# Changing a nanobody against a CesT family chaperone

The target was a CesT family type III secretion system chaperone from Oxalobacteraceae.

Target sequence: MSNLQYTKLIEDFCADCGMDPALLMDGGPIGIDGVNFSLVFNESVDPDLLFIYCVFGEIEAGKGLEVYRNLLKTNMYLYDGAGPVFTLCSLTGRVILARHCRLDQLGVKELSEILTTDTTQAKTWQAEYLTLVAQ

Starting nanobody, the first template: QVQLQESGGGLVQPGGSLRLSCIASGRSFFFFVIGWFRQVPGKERTFVSGISWSSGDTYYVNSVKGRFTISRDRAKNTVYLQMNSLKPEDTAVYYCAALDEPQDKYYWGQGTQVTVSS

A model of the two together, with the target as the first chain:
């Protein structure tokens, strides 16, 4: 019962971190330590998966070609039939990391680790890869 | 549940002005981009303008820059589109849209008709 697994995971995660489950259950965007995410379950698309989308940030003007090339190379490196994919928001042009996780292998600890890791990576990218500032 | 309710459409002469409103409800829109698309019968919806709820960053299609201004009132959960110097080619159904940026997904209002004609 994939919907029950999803519902219990979200309720347990929200209880653990003090979040309102209603915010996550509608699949709309939320903020985690200043980083914008959406956690999406759609039984019609795949009843066994949770999709996790993370906004990595805006590409600095003039850096597009270099950044797009590196994103494509990274996608090829990460591809193993299931790995995460970098893409862009069609309206804003901001970089998005899209991944999916199997619900039968995803507990509160695993979800927390994914969100923490992606948050840290997004902040690192905003500071180092998406701007002209070399720090 | 995201709900978007438009108002402010109508009939106006070329060169006139209208202000569209979109009341957003059903959840916090802090992490959304909210704005407007328009549609002429038989064609796809096209982007007009948007505003990031949190940052206030604005986006415009080139054909409306300088004529349309998007704004938000956070206390009223409302996005406004001030449309000045209206032209017959601005005639369309205008839809409020809320963009879930991480998943590149839109939620839509029911639309409001704007007609620019003499």

All structures and binding outcomes here were computed, and none was checked by experiment.

## Round 1: L99I + D104F

L99I + D104F, both in CDR3, was predicted to impair binding severely. In the template, L99 lay against target L91, while D104 touched target C89 and hydrogen-bonded to S90. The variant could not be placed reliably on the target. Phenylalanine cannot make aspartate's hydrogen bonds, a plausible cause, but neither change was tested alone.

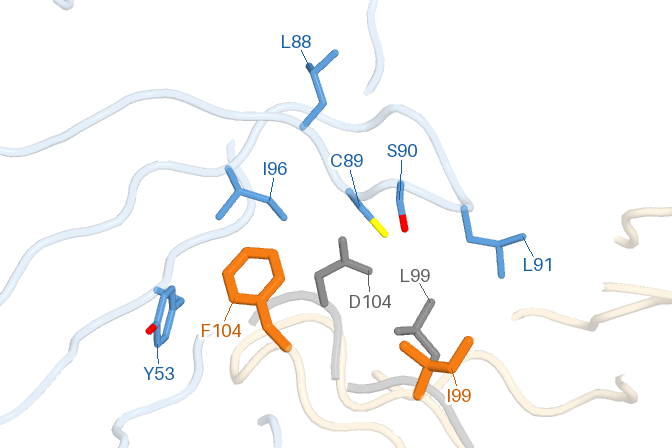
L99I + D104F is overlaid on the earlier pose near target C89, S90 and L91, with old side chains gray, new ones orange and target residues blue. Throughout, dashed lines are the polar contacts of just the one model drawn; the text follows the consensus of the predictions, so the two can differ.

## Round 2: S55N

The CDR2 change S55N was computed to be neutral, so the template stayed. Serine had no stable contact with the target, and asparagine only grazed target R94, apparently too lightly to matter.

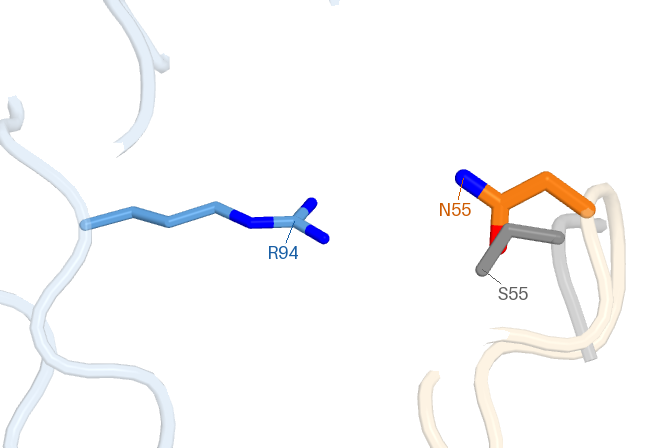
S55N is shown beside target R94.

## Round 3: Q103F

Q103F in CDR3 was computed to be highly unfavorable. Glutamine had hydrogen-bonded to the backbone of target G27 and rested on target Y53; with phenylalanine, no dependable binding mode emerged. A ring might suit a neighboring tyrosine, but this site probably needed the polar amide or lacked room.

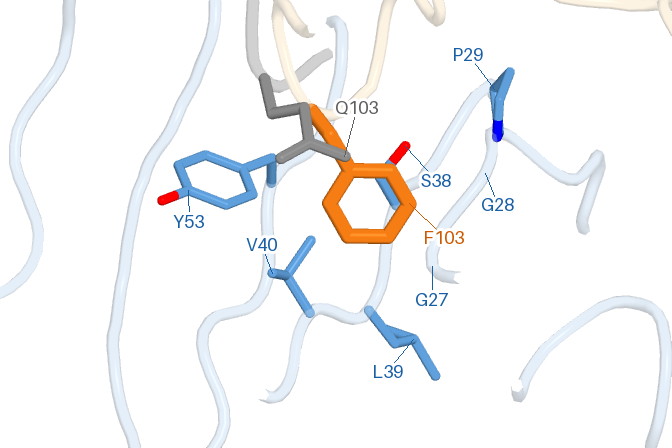
Q103F is superimposed on the earlier pose near target G27, S38 and Y53.

## Round 4: F31T

F31T in CDR1 was predicted to be harmless, though it offered no gain and was not kept. Phenylalanine had covered target P29, I30, G31 and N36, whereas the smaller threonine reached only P29 and N36. Binder R27 also lost its contacts, including a salt bridge to target D26. These CDR1 interactions seemed dispensable in the starting pose.

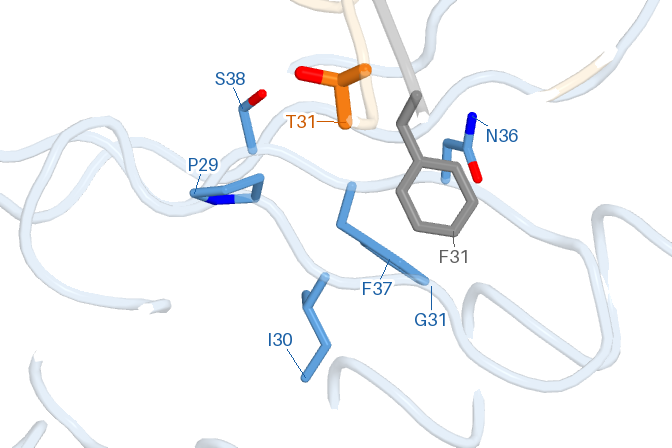
F31T appears with target P29, I30, G31 and N36.

## Round 5: D100V

A large loss of binding was predicted for D100V. This CDR3 aspartate had sat against target G28 and P29 and hydrogen-bonded to S38, and the variant's placement was uncertain. Valine is branched and nonpolar, so it may have left the target's serine hydroxyl without a partner.

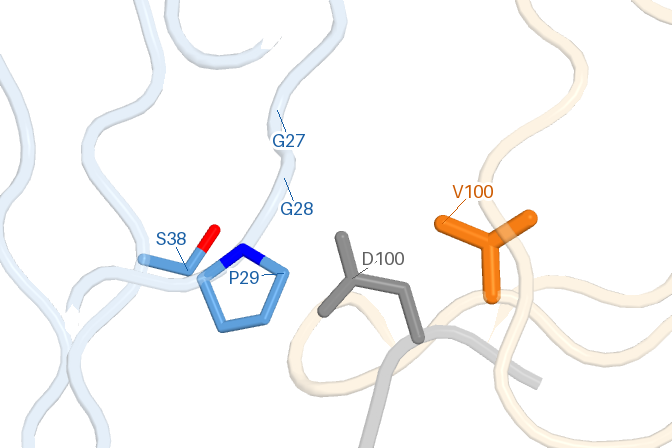
D100V is shown with target G28, P29 and S38.

## Round 6: R27N

R27N in CDR1 left predicted binding essentially unchanged and was not adopted. Arginine had formed a salt bridge with target D26, touched G28 and hydrogen-bonded to the P29 backbone. Asparagine merely brushed target A22, L23 and D26. Meanwhile, binder Y59 gained a hydrogen bond to target R94, which may have offset the loss.

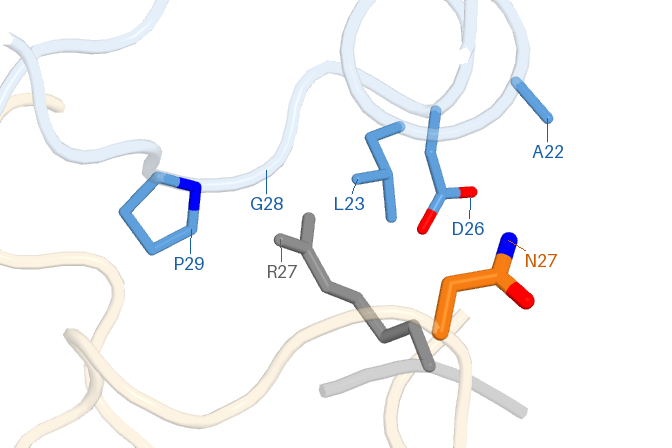
R27N is drawn near target A22, L23, D26 and P29.

## Round 7: F31E + D100A

Together, F31E + D100A were predicted to be very harmful. No trustworthy complex was obtained once the ring over target P29 and N36 and the carboxylate bonded to target S38 were replaced. Rounds 4 and 5 made D100A the likelier culprit, although a charge at binder position 31 could also have hurt.

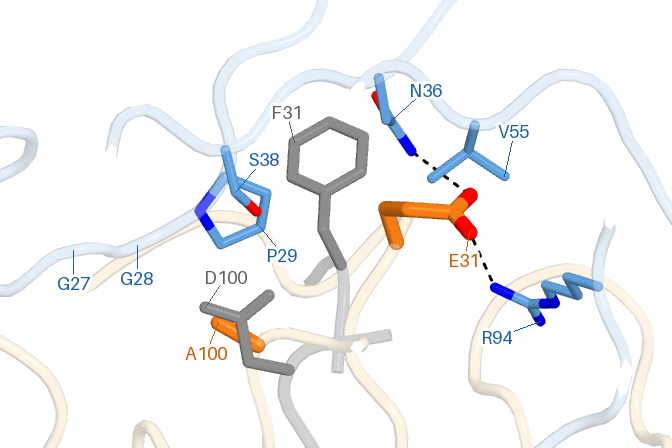
F31E + D100A appears among target P29, N36 and S38.

## Round 8: E101V

E101V in CDR3 was predicted to impair binding sharply. Glutamate had lain along target V55, C89 and T92, with a hydrogen bond to T92 and a salt bridge to R94. The variant found no convincing position, probably because short, uncharged valine could supply neither polar interaction.

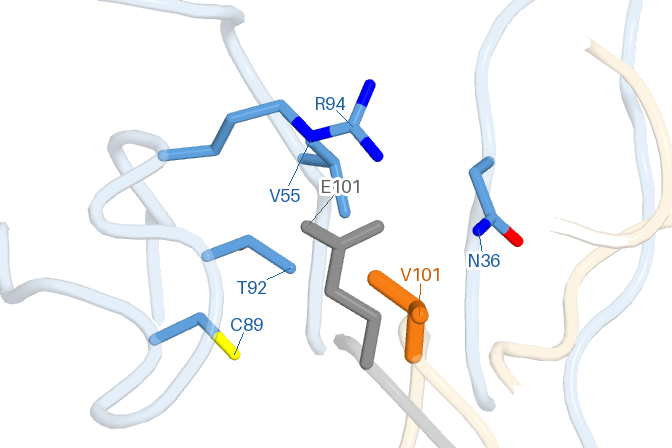
E101V is overlaid on the earlier pose beside target V55, C89, T92 and R94.

## Round 9: S55N + P102I

S55N + P102I was computed to be strongly favorable and became the template. In CDR3, proline had contacted target P29, N36, F37, S38, Y53 and V55. Isoleucine settled against the target's strand residues S38, Y53 and I96, and the nanobody shifted. Binder R27 lost its earlier interactions, while binder S28 gained hydrogen bonds to target D26 and contact with G27.

Binder N55 only skimmed target E58 and R94. Because S55N alone had been neutral, P102I probably drove the gain, though cooperation remained possible. Its branched hydrocarbon may have suited the hydrophobic surface of target Y53 and I96.

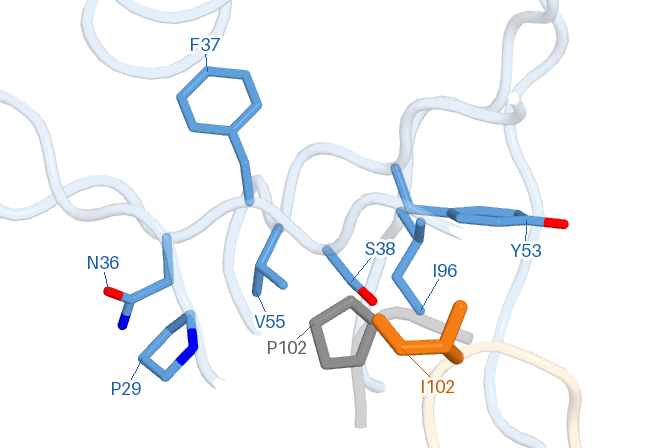
P102I is shown with target S38, Y53, V55 and I96.

## Round 10: F30S + I102F

F30S + I102F was computed to be unfavorable. Serine at CDR1 position 30 kept contact with target P29 but lost N36. Binder F102 left target I96 for the residues that proline had touched. Binder S28 also lost part of its hold on target D26 and G27, and binder F31 parted from target F37. Either a missing ring at 30 or excess bulk at 102 could have been responsible.

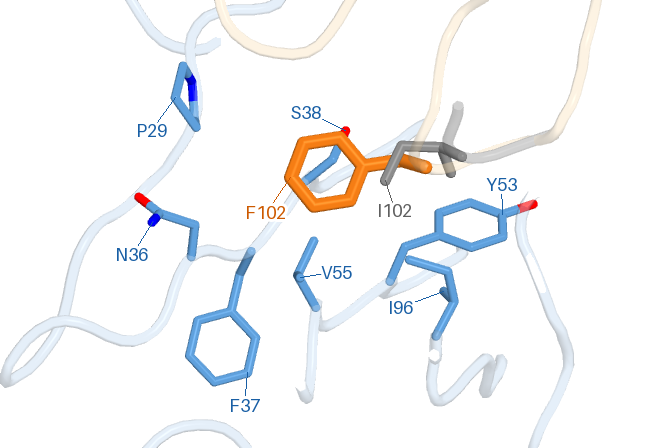
I102F appears amid target P29, F37, Y53 and I96.

## Round 11: S28T

S28T in CDR1 was predicted to be severely harmful. Serine had nestled against target G27 and bonded through its own backbone to target D26; the threonine variant had no reliable placement. Backbone hydrogen bonds require close approach, so even an added methyl group may have been too much.

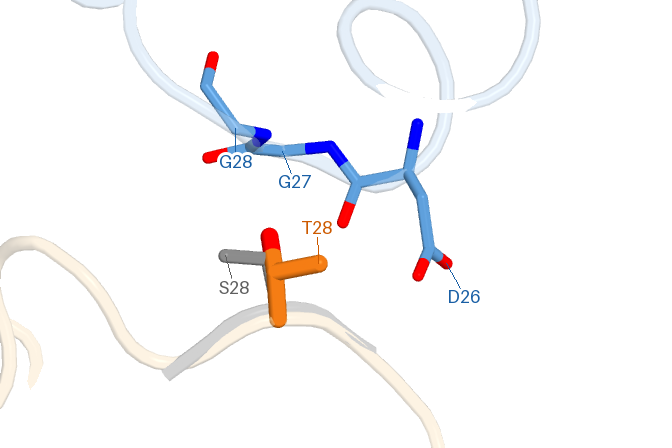
S28T is superimposed on the earlier pose by target D26, G27 and G28.

## Round 12: F31Y

F31Y was predicted to impair binding. In this template, phenylalanine contacted target P29, N36, F37, S38 and V55. Tyrosine added a hydrogen bond to the target F37 backbone but lost V55, and binder E101 no longer lay against target R94. The new bond apparently did not repay the lost packing.

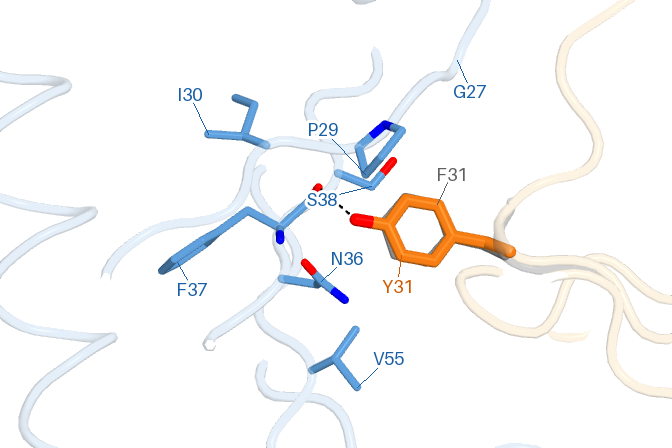
F31Y is drawn with target P29, N36, F37, S38 and V55.

## Round 13: F30V + Y59S

The pair F30V + Y59S was computed to be very unfavorable. Binder F30 had leaned on target P29 and N36, and Y59 in CDR2 on target T92. With both rings replaced by small side chains, the complex could not be modelled with confidence. Lost packing was a reasonable explanation, but the two effects could not be separated.

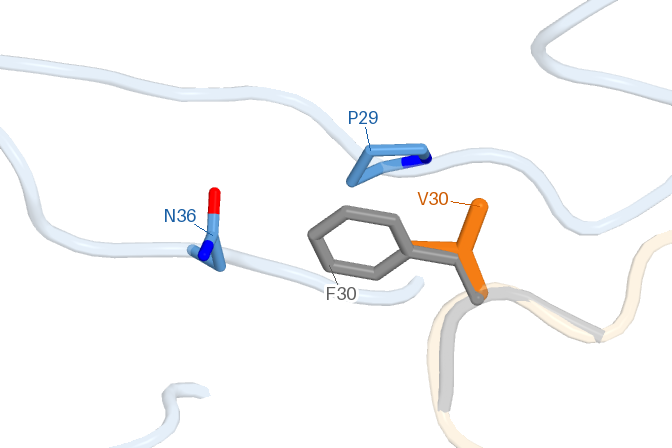
F30V is laid onto the earlier pose next to target P29 and N36.

## Round 14: R27N

On the current template, R27N was predicted to be strongly harmful, unlike in round 6. Arginine made only glancing contact with target D26 and G27, and asparagine with D26 alone, while binder S28 lost a backbone hydrogen bond to D26. These small differences did not readily explain so large an effect.

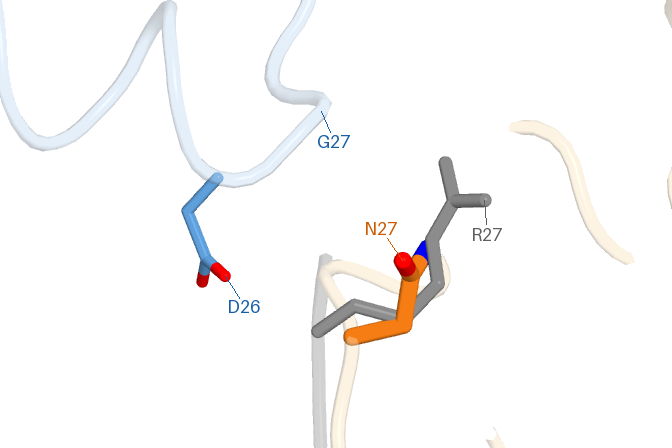
R27N is shown beside target D26 and G27.

## Round 15: D57R

D57R in CDR2 was predicted to improve binding and was kept. Aspartate had placed a negative charge near target E58, whereas arginine formed a salt bridge with it. Turning repulsion into attraction likely outweighed the lost packing between binder E101 and target R94, whose salt bridge survived.

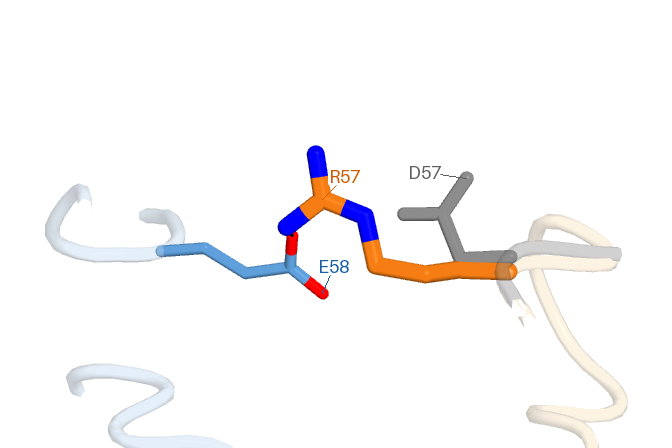
D57R appears with target E58.

## The final design: S55N + D57R + P102I

The best design combined the changes from rounds 9 and 15. Its interface was modelled with confidence, and its predicted binding was far better than the starting nanobody's.

Final sequence: QVQLQESGGGLVQPGGSLRLSCIASGRSFFFFVIGWFRQVPGKERTFVSGISWSNGRTYYVNSVKGRFTISRDRAKNTVYLQMNSLKPEDTAVYYCAALDEIQDKYYWGQGTQVTVSS

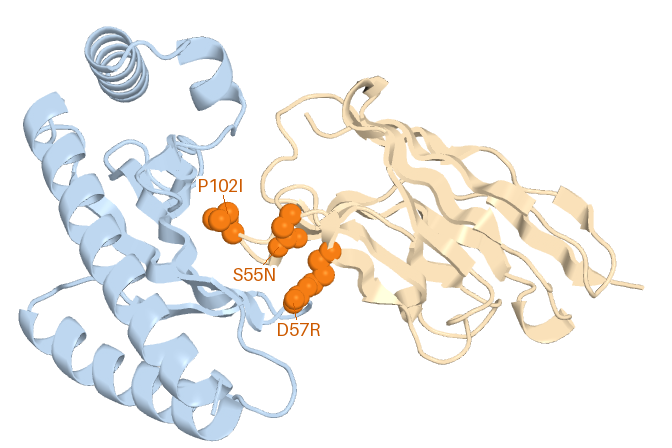
The whole complex shows the target in pale blue and the binder in pale orange, with S55N, D57R and P102I as orange spheres.

## What this target wants from a binder

In CDR3, the predictions favored a branched aliphatic residue at 102 against target Y53 and I96, with polar neighbors: E101 paired with target T92 and R94, and D104 bonded to target S90. Binder D100 and Q103 also appeared important, though they were tested only in the starting pose. Every variant that made one of these polar residues hydrophobic fared much worse, whether the change came alone or with another.

In CDR1, the predictions favored a small serine at 28 against target D26 and G27, arginine at 27, and phenylalanines at 30 and 31 over target P29 and N36, although F30 was only changed in pairs. In CDR2, they favored a positive charge at 57 facing target E58. Binder S54 bonded to target R94, binder Y59 rested on target T92, and the binder's hydrophobic V33, F47 and L99 gathered around target L91.

The predictions argued against extra bulk at binder position 28, a tyrosine hydroxyl at 31 and a negative charge at 57. They also cautioned against assuming that a change harmless in one pose would stay harmless after the pose shifted.